Scientist: The target is a HemN C-terminal domain-containing protein from Devosia, possibly just one domain of it, and the binder is a 77-residue minibinder.

Target sequence: MGRDAVLEGAQPLDIEQLQLLAQGRSATASPQQLARIEAKGWLETVGGIHLITLTGRTLLERRPFNLG

Starting binder: MSSLRILFYKKGDSEIEVEIIRPGDNTYHFFIQVEDKNGKLRNKTVRNKDGSRPISKSFDEILKLAEKAVEEIEKEL

Co-folded model of the target and the binder:
């Protein structure tokens, strides 16, 4: 399957930020953390706004519950 | 952000999913995800030649840009 590849390097803080974005809320993490998440392809910055990507939403759907 | 449309494409063993979104203003953007035969997902970031992201006030224009991006991705698969 591809479940492990989707979760590669995901940390609880990443999940918390992606959940905020999925709810339409603003990210609260540092610029450095947000850049890390964007480098993974889980969020993109568009017009100065951080938006969860399809891949970020797939991460949220497939994540183990112990990540949050 | 609003998700307005999801488009699906298949090239060989890979699947391509496109999401047309409205980020929160009067513009449109799209995300592209490729899933390979092993289930590995990649977000494909599309950029204009100047490095900016494709954004348009026209839904029809953003759809055309998304389809063009899919065609280019299919050449790489």
């Amino acid at each position: 399957m591809g479940r492990d590849a989707v979760l590669e390097g995901a940390q609880p803080l990443d999940i918390e930020q992606l959940q905020l974005l999925a709810q339409g809320r603003s990210a609260t993490a540092s610029p450095q953390q947000l850049a890390r998440i964007e480098a993974k392809g889980w969020l993109e910055t568009v017009g100065g706004i951080h938006l969860i990507t399809l891949t970020g939403r797939t991460l949220l759907e497939r994540r183990p519950f112990n990540l949050g | 952000m609003s998700s307005l449309r999801i488009l699906f494409y298949k090239k060989g063993d890979s699947e391509i999913e496109v999401e047309i979104i409205r980020p929160g203003d009067n513009t449109y953007h799209f995300f592209i995800q490729v899933e390979d035969k092993n289930g590995k997902l990649r977000n494909k970031t599309v950029r204009n030649k100047d490095g900016s992201r494709p954004i348009s006030k026209s839904f029809d224009e953003i759809l055309k840009l998304a389809e063009k991006a899919v065609e280019e991705i299919e050449k790489e698969l």

What is the site like?

Colleague: It spans strands and helices. The target offers nonpolar side chains at Val46, Leu51, Ile52 and Leu54, hydroxyls at Thr53, Thr55 and Thr58, and charges at Glu38, Glu44 and Arg57. The binder meets them with its strands and loops. All the structures and binding changes here are computational predictions, not measurements.

Scientist: The first step is Phe31Ala, in the binder's third strand. What happens?

Colleague: Predicted affinity falls sharply. Phe31 rests against the target's Glu44, Leu51, Ile52 and Thr53, whereas the alanine variant cannot be placed reliably. A methyl group probably leaves too much of that surface uncovered.

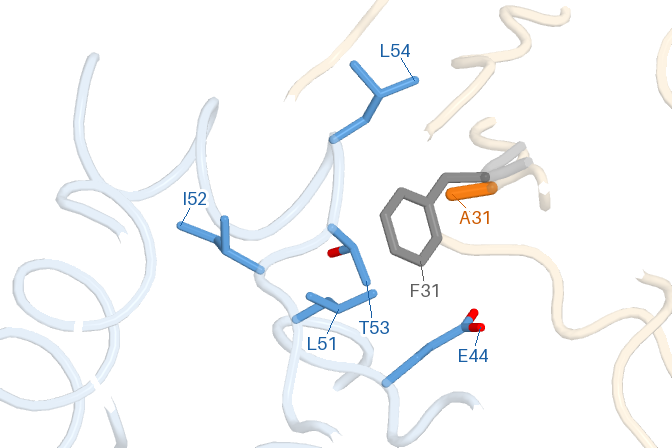
Phe31Ala is overlaid on the earlier pose, with the old side chain gray, the new one orange, and target Glu44, Leu51, Ile52, Thr53 and Leu54 blue. Here and below, any dashes link polar atoms that lie close in one sampled model; a bond that most other predictions lack is treated as absent in the text.

Scientist: What about Met1Leu, at the binder's N-terminus?

Colleague: Computed binding is essentially unchanged. Both side chains touch the target's Leu51, so either nonpolar residue seems to serve. Met1 stays.

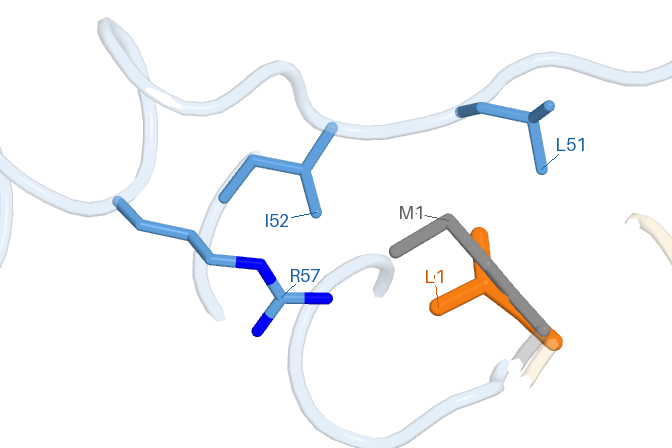
Met1Leu is shown with target Leu51, Ile52 and Arg57.

Scientist: And Phe31Asn, back in the third strand?

Colleague: It underperforms in silico. The ring's contacts give way to an uncertain binding arrangement. Asparagine is smaller and polar, and probably a poor substitute against the target's Leu51 and Ile52.

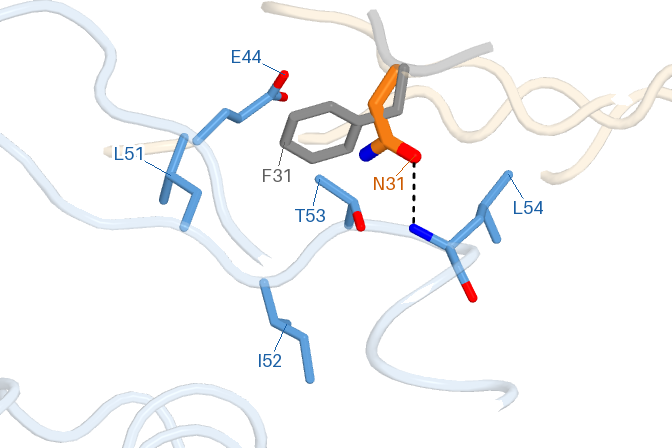
Phe31Asn appears beside target Glu44, Leu51, Ile52, Thr53 and Leu54.

Scientist: How does Asn43Lys, in the fourth strand, fare?

Colleague: It is expected to be a much weaker binder. Asn43 fits against the target's Gly41 and Thr53 and hydrogen-bonds to its Glu44, but with lysine no dependable complex emerges. Although a positive charge might seem to suit glutamate, the long, flexible chain may be the wrong shape here.

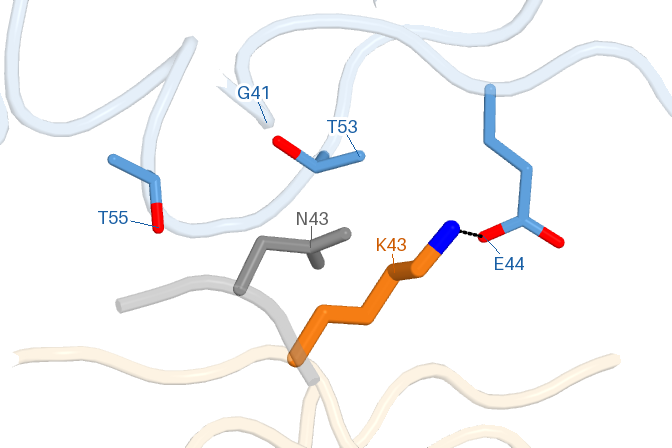
Asn43Lys is drawn with target Gly41, Glu44, Thr53 and Thr55.

Scientist: And Asn43Thr at the same position?

Colleague: Computed binding goes down, and again the binder's placement is uncertain. Threonine branches close to the backbone, and its hydroxyl may not reach the target's Glu44 as the amide does. The starting design remains the running best.

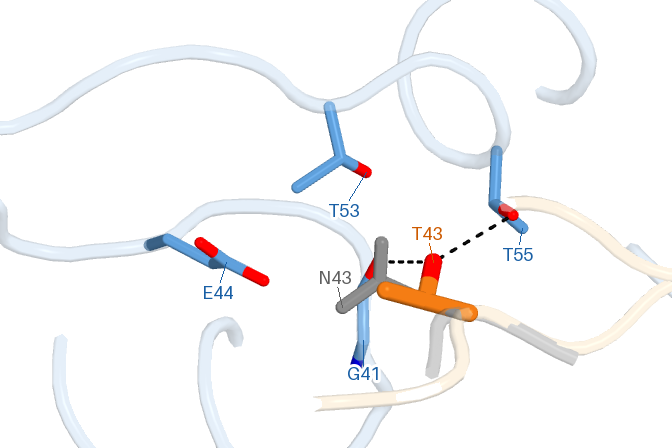
Asn43Thr is shown among target Gly41, Glu44, Thr53 and Thr55.

Scientist: What does Arg53Val do, in a binder loop?

Colleague: Predicted affinity holds about level. Arginine forms salt bridges with the target's Glu38 and Glu44, while valine leans on the target's Val46 instead. The nonpolar contact may offset the lost charge pairs, or those pairs may contribute little. Arg53 is retained.

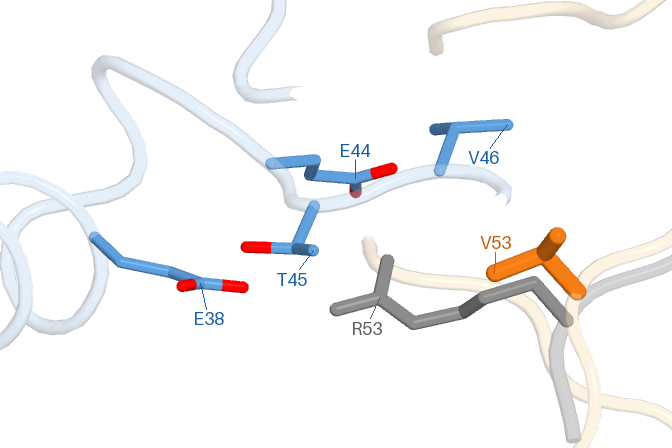
Arg53Val appears with target Glu38, Glu44, Thr45 and Val46.

Scientist: What comes of Leu41Val, in the fourth strand?

Colleague: Predicted affinity rises, making this the running best. Valine touches the target's Val6 and Thr58, just as leucine does, but contacts shift elsewhere. The backbones of binder Gly39 and Asn43 gain hydrogen bonds to target Arg62 and Thr55, respectively, and binder Arg53 bonds to the backbone of target Thr45. Binder Glu19 loses its salt bridge to target Arg57. The shorter valine, which favors strands, may let the sheet settle differently.

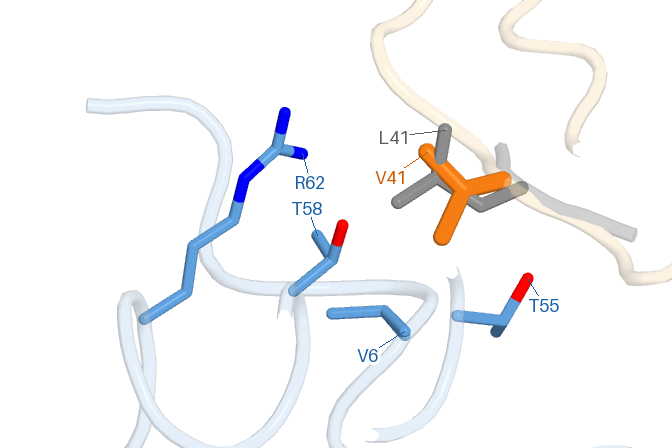
Leu41Val is drawn beside target Val6, Thr55, Thr58 and Arg62.

Scientist: With Val41 in place, what does Asn43His do?

Colleague: It is predicted to improve binding and is carried forward. Histidine keeps the contacts with target Gly41 and Thr53 and the hydrogen bond to Glu44, and now also lies against Glu44 and Thr55. The backbone bond to Thr55 goes, as does binder Thr45's bond to target Glu44. A flat, polar ring seems to combine packing and hydrogen bonding in a way that lysine and threonine cannot here.

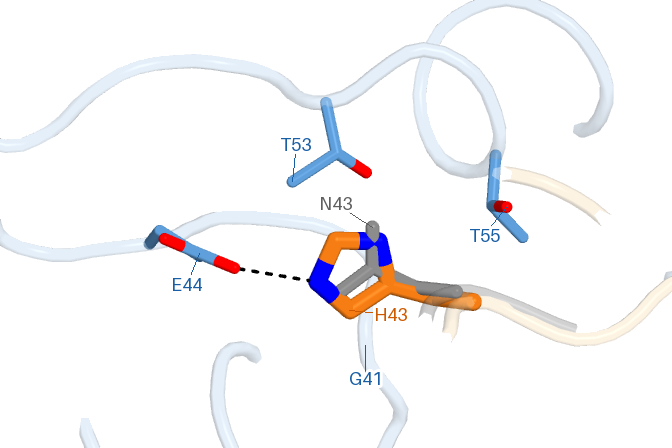
Asn43His is shown with target Gly41, Glu44, Thr53 and Thr55.

Scientist: How about Val18Gln, in the second strand?

Colleague: Computed binding goes down steeply. Either residue only grazes the target's Leu54, and binder Val41 loses touch with target Val6. Those small changes do not readily explain so large a drop.

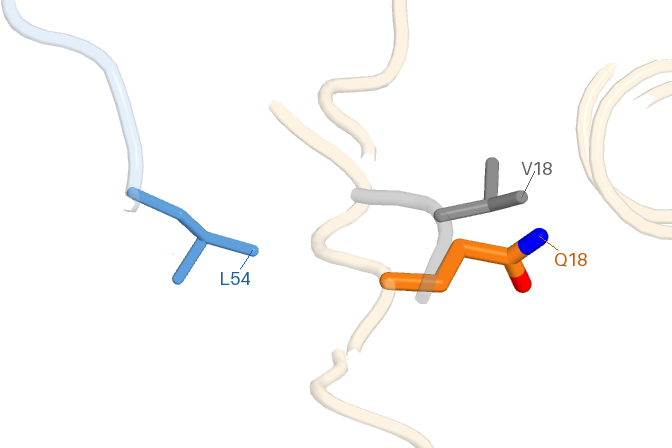
Val18Gln appears near target Leu54.

Scientist: And Val41Glu, in the fourth strand?

Colleague: That mutation is predicted to impair binding severely. Valine sits against the target's Val6 and Thr58, whereas the glutamate variant has no convincing docked position. Since leucine and valine are both accommodated, the likely problem is putting a charge where nonpolar packing is preferred.

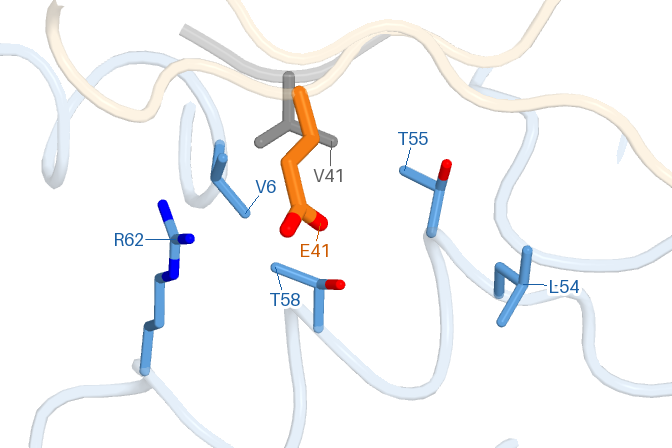
Val41Glu is overlaid on the earlier pose with target Val6, Leu54, Thr55, Thr58 and Arg62.

Scientist: The next step is Ile6Arg/Glu35Trp, in the first and third strands. How does the pair do?

Colleague: It outperforms the running best in silico, and both mutations are kept. Position 35 trades a salt bridge with target Arg62 for a broad ring lying against target Ala5, Thr58 and Arg62. Position 6 goes from brushing target Leu54 to placing a positive charge near target Arg57, which is normally unfavorable.

Elsewhere, binder Glu19 regains its bridge to Arg57, and binder Phe31 picks up target Ile52. The binder's Pro23, Gly39 and Val41 lose contacts with target Val46, Arg62 and Thr58, respectively. Tryptophan packing is a plausible contributor, but neither mutation appears alone, so neither can take the credit.

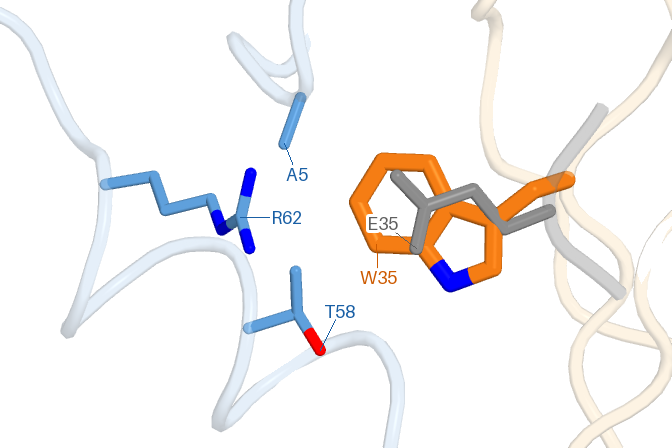
Glu35Trp is drawn with target Ala5, Thr58 and Arg62.

Scientist: What happens with His29Trp, in the third strand?

Colleague: Predicted affinity falls a long way. In the running best, His29 hydrogen-bonds to target Glu44 and touches target Val46. With tryptophan, the modelled complex becomes unreliable. The larger ring may not fit while keeping that bond.

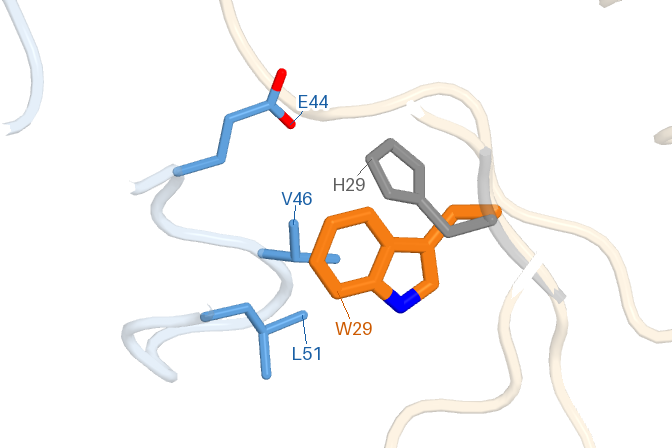
His29Trp is overlaid on the earlier pose beside target Glu44, Val46 and Leu51.

Scientist: And Gln33Glu, further along that strand?

Colleague: The variant is expected to be a weaker binder. Both residues lie against target Leu54 and hydrogen-bond to target Thr55, including its backbone, and Thr58. Binder Val41 even gains a contact with target Leu7, so the contacts leave the loss unexplained. One possibility is that a charged carboxylate costs more to remove from water than a neutral amide.

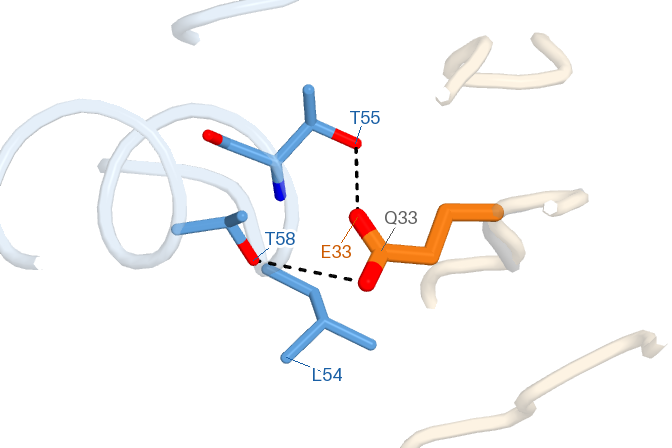
Gln33Glu is shown beside target Leu54, Thr55 and Thr58.

Scientist: What does Phe31Asn do on the current running best?

Colleague: Here it underperforms in silico by a wide margin. Phenylalanine spans target Glu44, Ile52, Thr53 and Leu54. Asparagine keeps Thr53 and Leu54 and adds a hydrogen bond to the Leu54 backbone, but loses the rest. Binder His43 also loses target Thr55, while binder Arg53 gains target Val46. The new bond apparently cannot replace the ring's coverage, in line with the earlier mutations here.

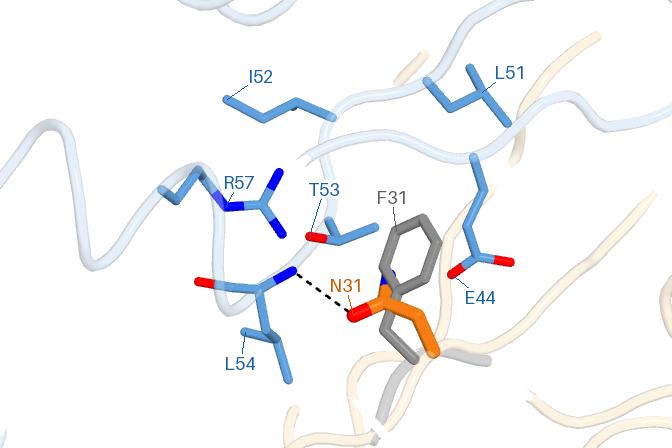
Phe31Asn appears with target Glu44, Leu51, Ile52, Thr53, Leu54 and Arg57.

Scientist: How does Glu19Gln, in the second strand, turn out?

Colleague: Computed binding goes down sharply. Glutamine still touches target Leu54 but cannot form the salt bridge to target Arg57. Binder Arg6 no longer sits near Arg57, yet that relief does not compensate. The negative charge seems important in this design, even though the earlier Leu41Val step loses the bridge and still comes out ahead.

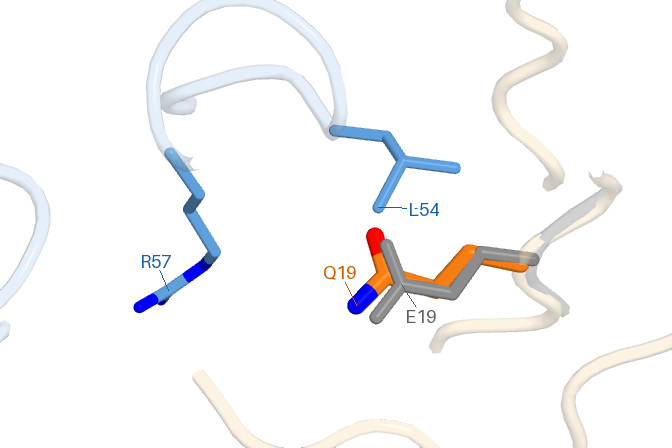
Glu19Gln is drawn beside target Leu54 and Arg57.

Scientist: And Val18Ala, next door?

Colleague: Predicted affinity is about the same, so Val18 stays. Neither residue has a consistent contact with the target, though binder Arg6 again ceases to be close to target Arg57. The position appears to tolerate a small nonpolar residue better than glutamine, although those mutations are made on different designs.

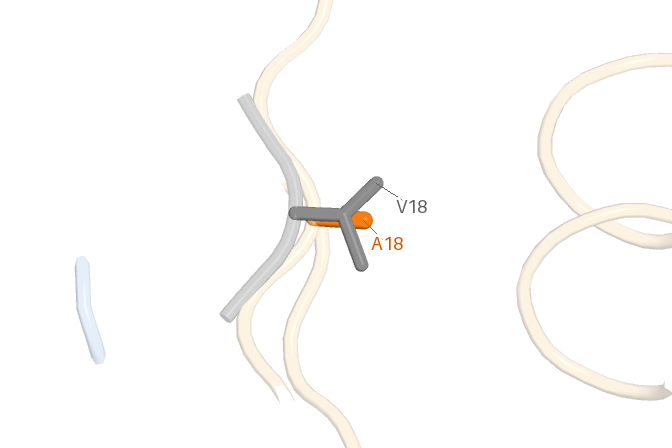
Val18Ala is shown with no target residue close enough to draw.

Scientist: What about Ile55Leu, in a binder loop?

Colleague: It is predicted to impair binding, and Ile55 stays. Isoleucine now only skims target Val46, whereas leucine makes fuller contact, and binder Val41 gains target Leu7. These added contacts do not account for the decline.

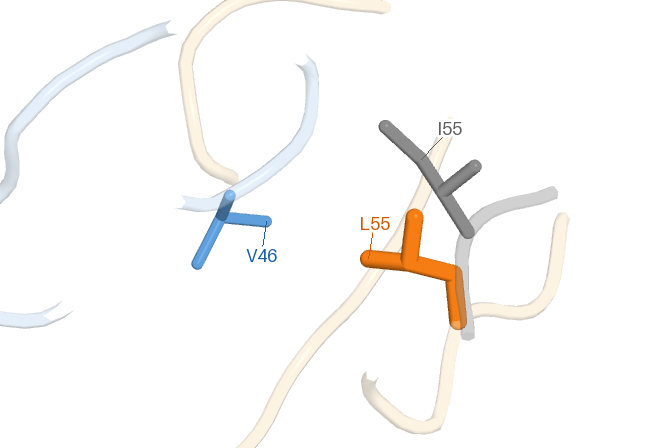
Ile55Leu appears next to target Val46.

Scientist: Which design is best overall?

Colleague: The one carrying Ile6Arg/Glu35Trp/Leu41Val/Asn43His. It is expected to be a much stronger binder than the starting design, and its interface is predicted with confidence.

Final binder: MSSLRRLFYKKGDSEIEVEIIRPGDNTYHFFIQVWDKNGKVRHKTVRNKDGSRPISKSFDEILKLAEKAVEEIEKEL

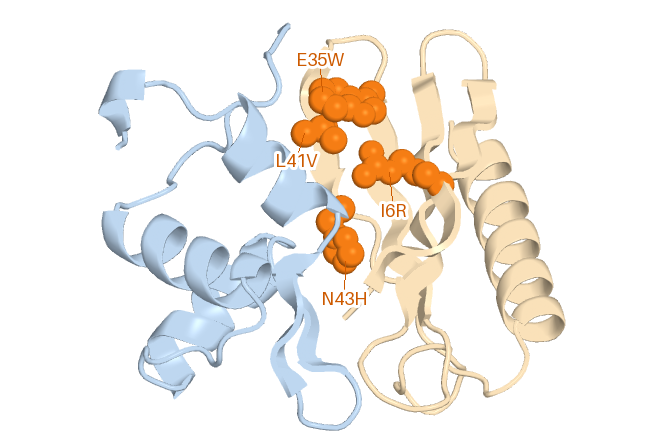
The whole final complex is shown with the target pale blue, the binder pale orange, and side chains that differ from the start as orange spheres.

Scientist: So what does this target want from a binder?

Colleague: The predictions favor a sheet that combines broad packing with well-placed polar groups. At its center is a large aromatic, binder Phe31, covering target Glu44, Ile52, Thr53 and Leu54. Compact polar rings at binder His29 and His43 hydrogen-bond to target Glu44. A neutral amide at binder Gln33 serves target Thr55 and Thr58, and a negative charge at binder Glu19 pairs with target Arg57. Binder position 41 does best with the small, nonpolar valine, while Arg6 and Trp35 are supported only as a pair.

On the binder, the predictions argue against small or polar replacements for Phe31, tryptophan at 29, lysine or threonine at 43, glutamate at 33 or 41, glutamine at 18 or 19, and leucine at 55. Positions 1 and 53 look more forgiving, at least for the substitutions tried.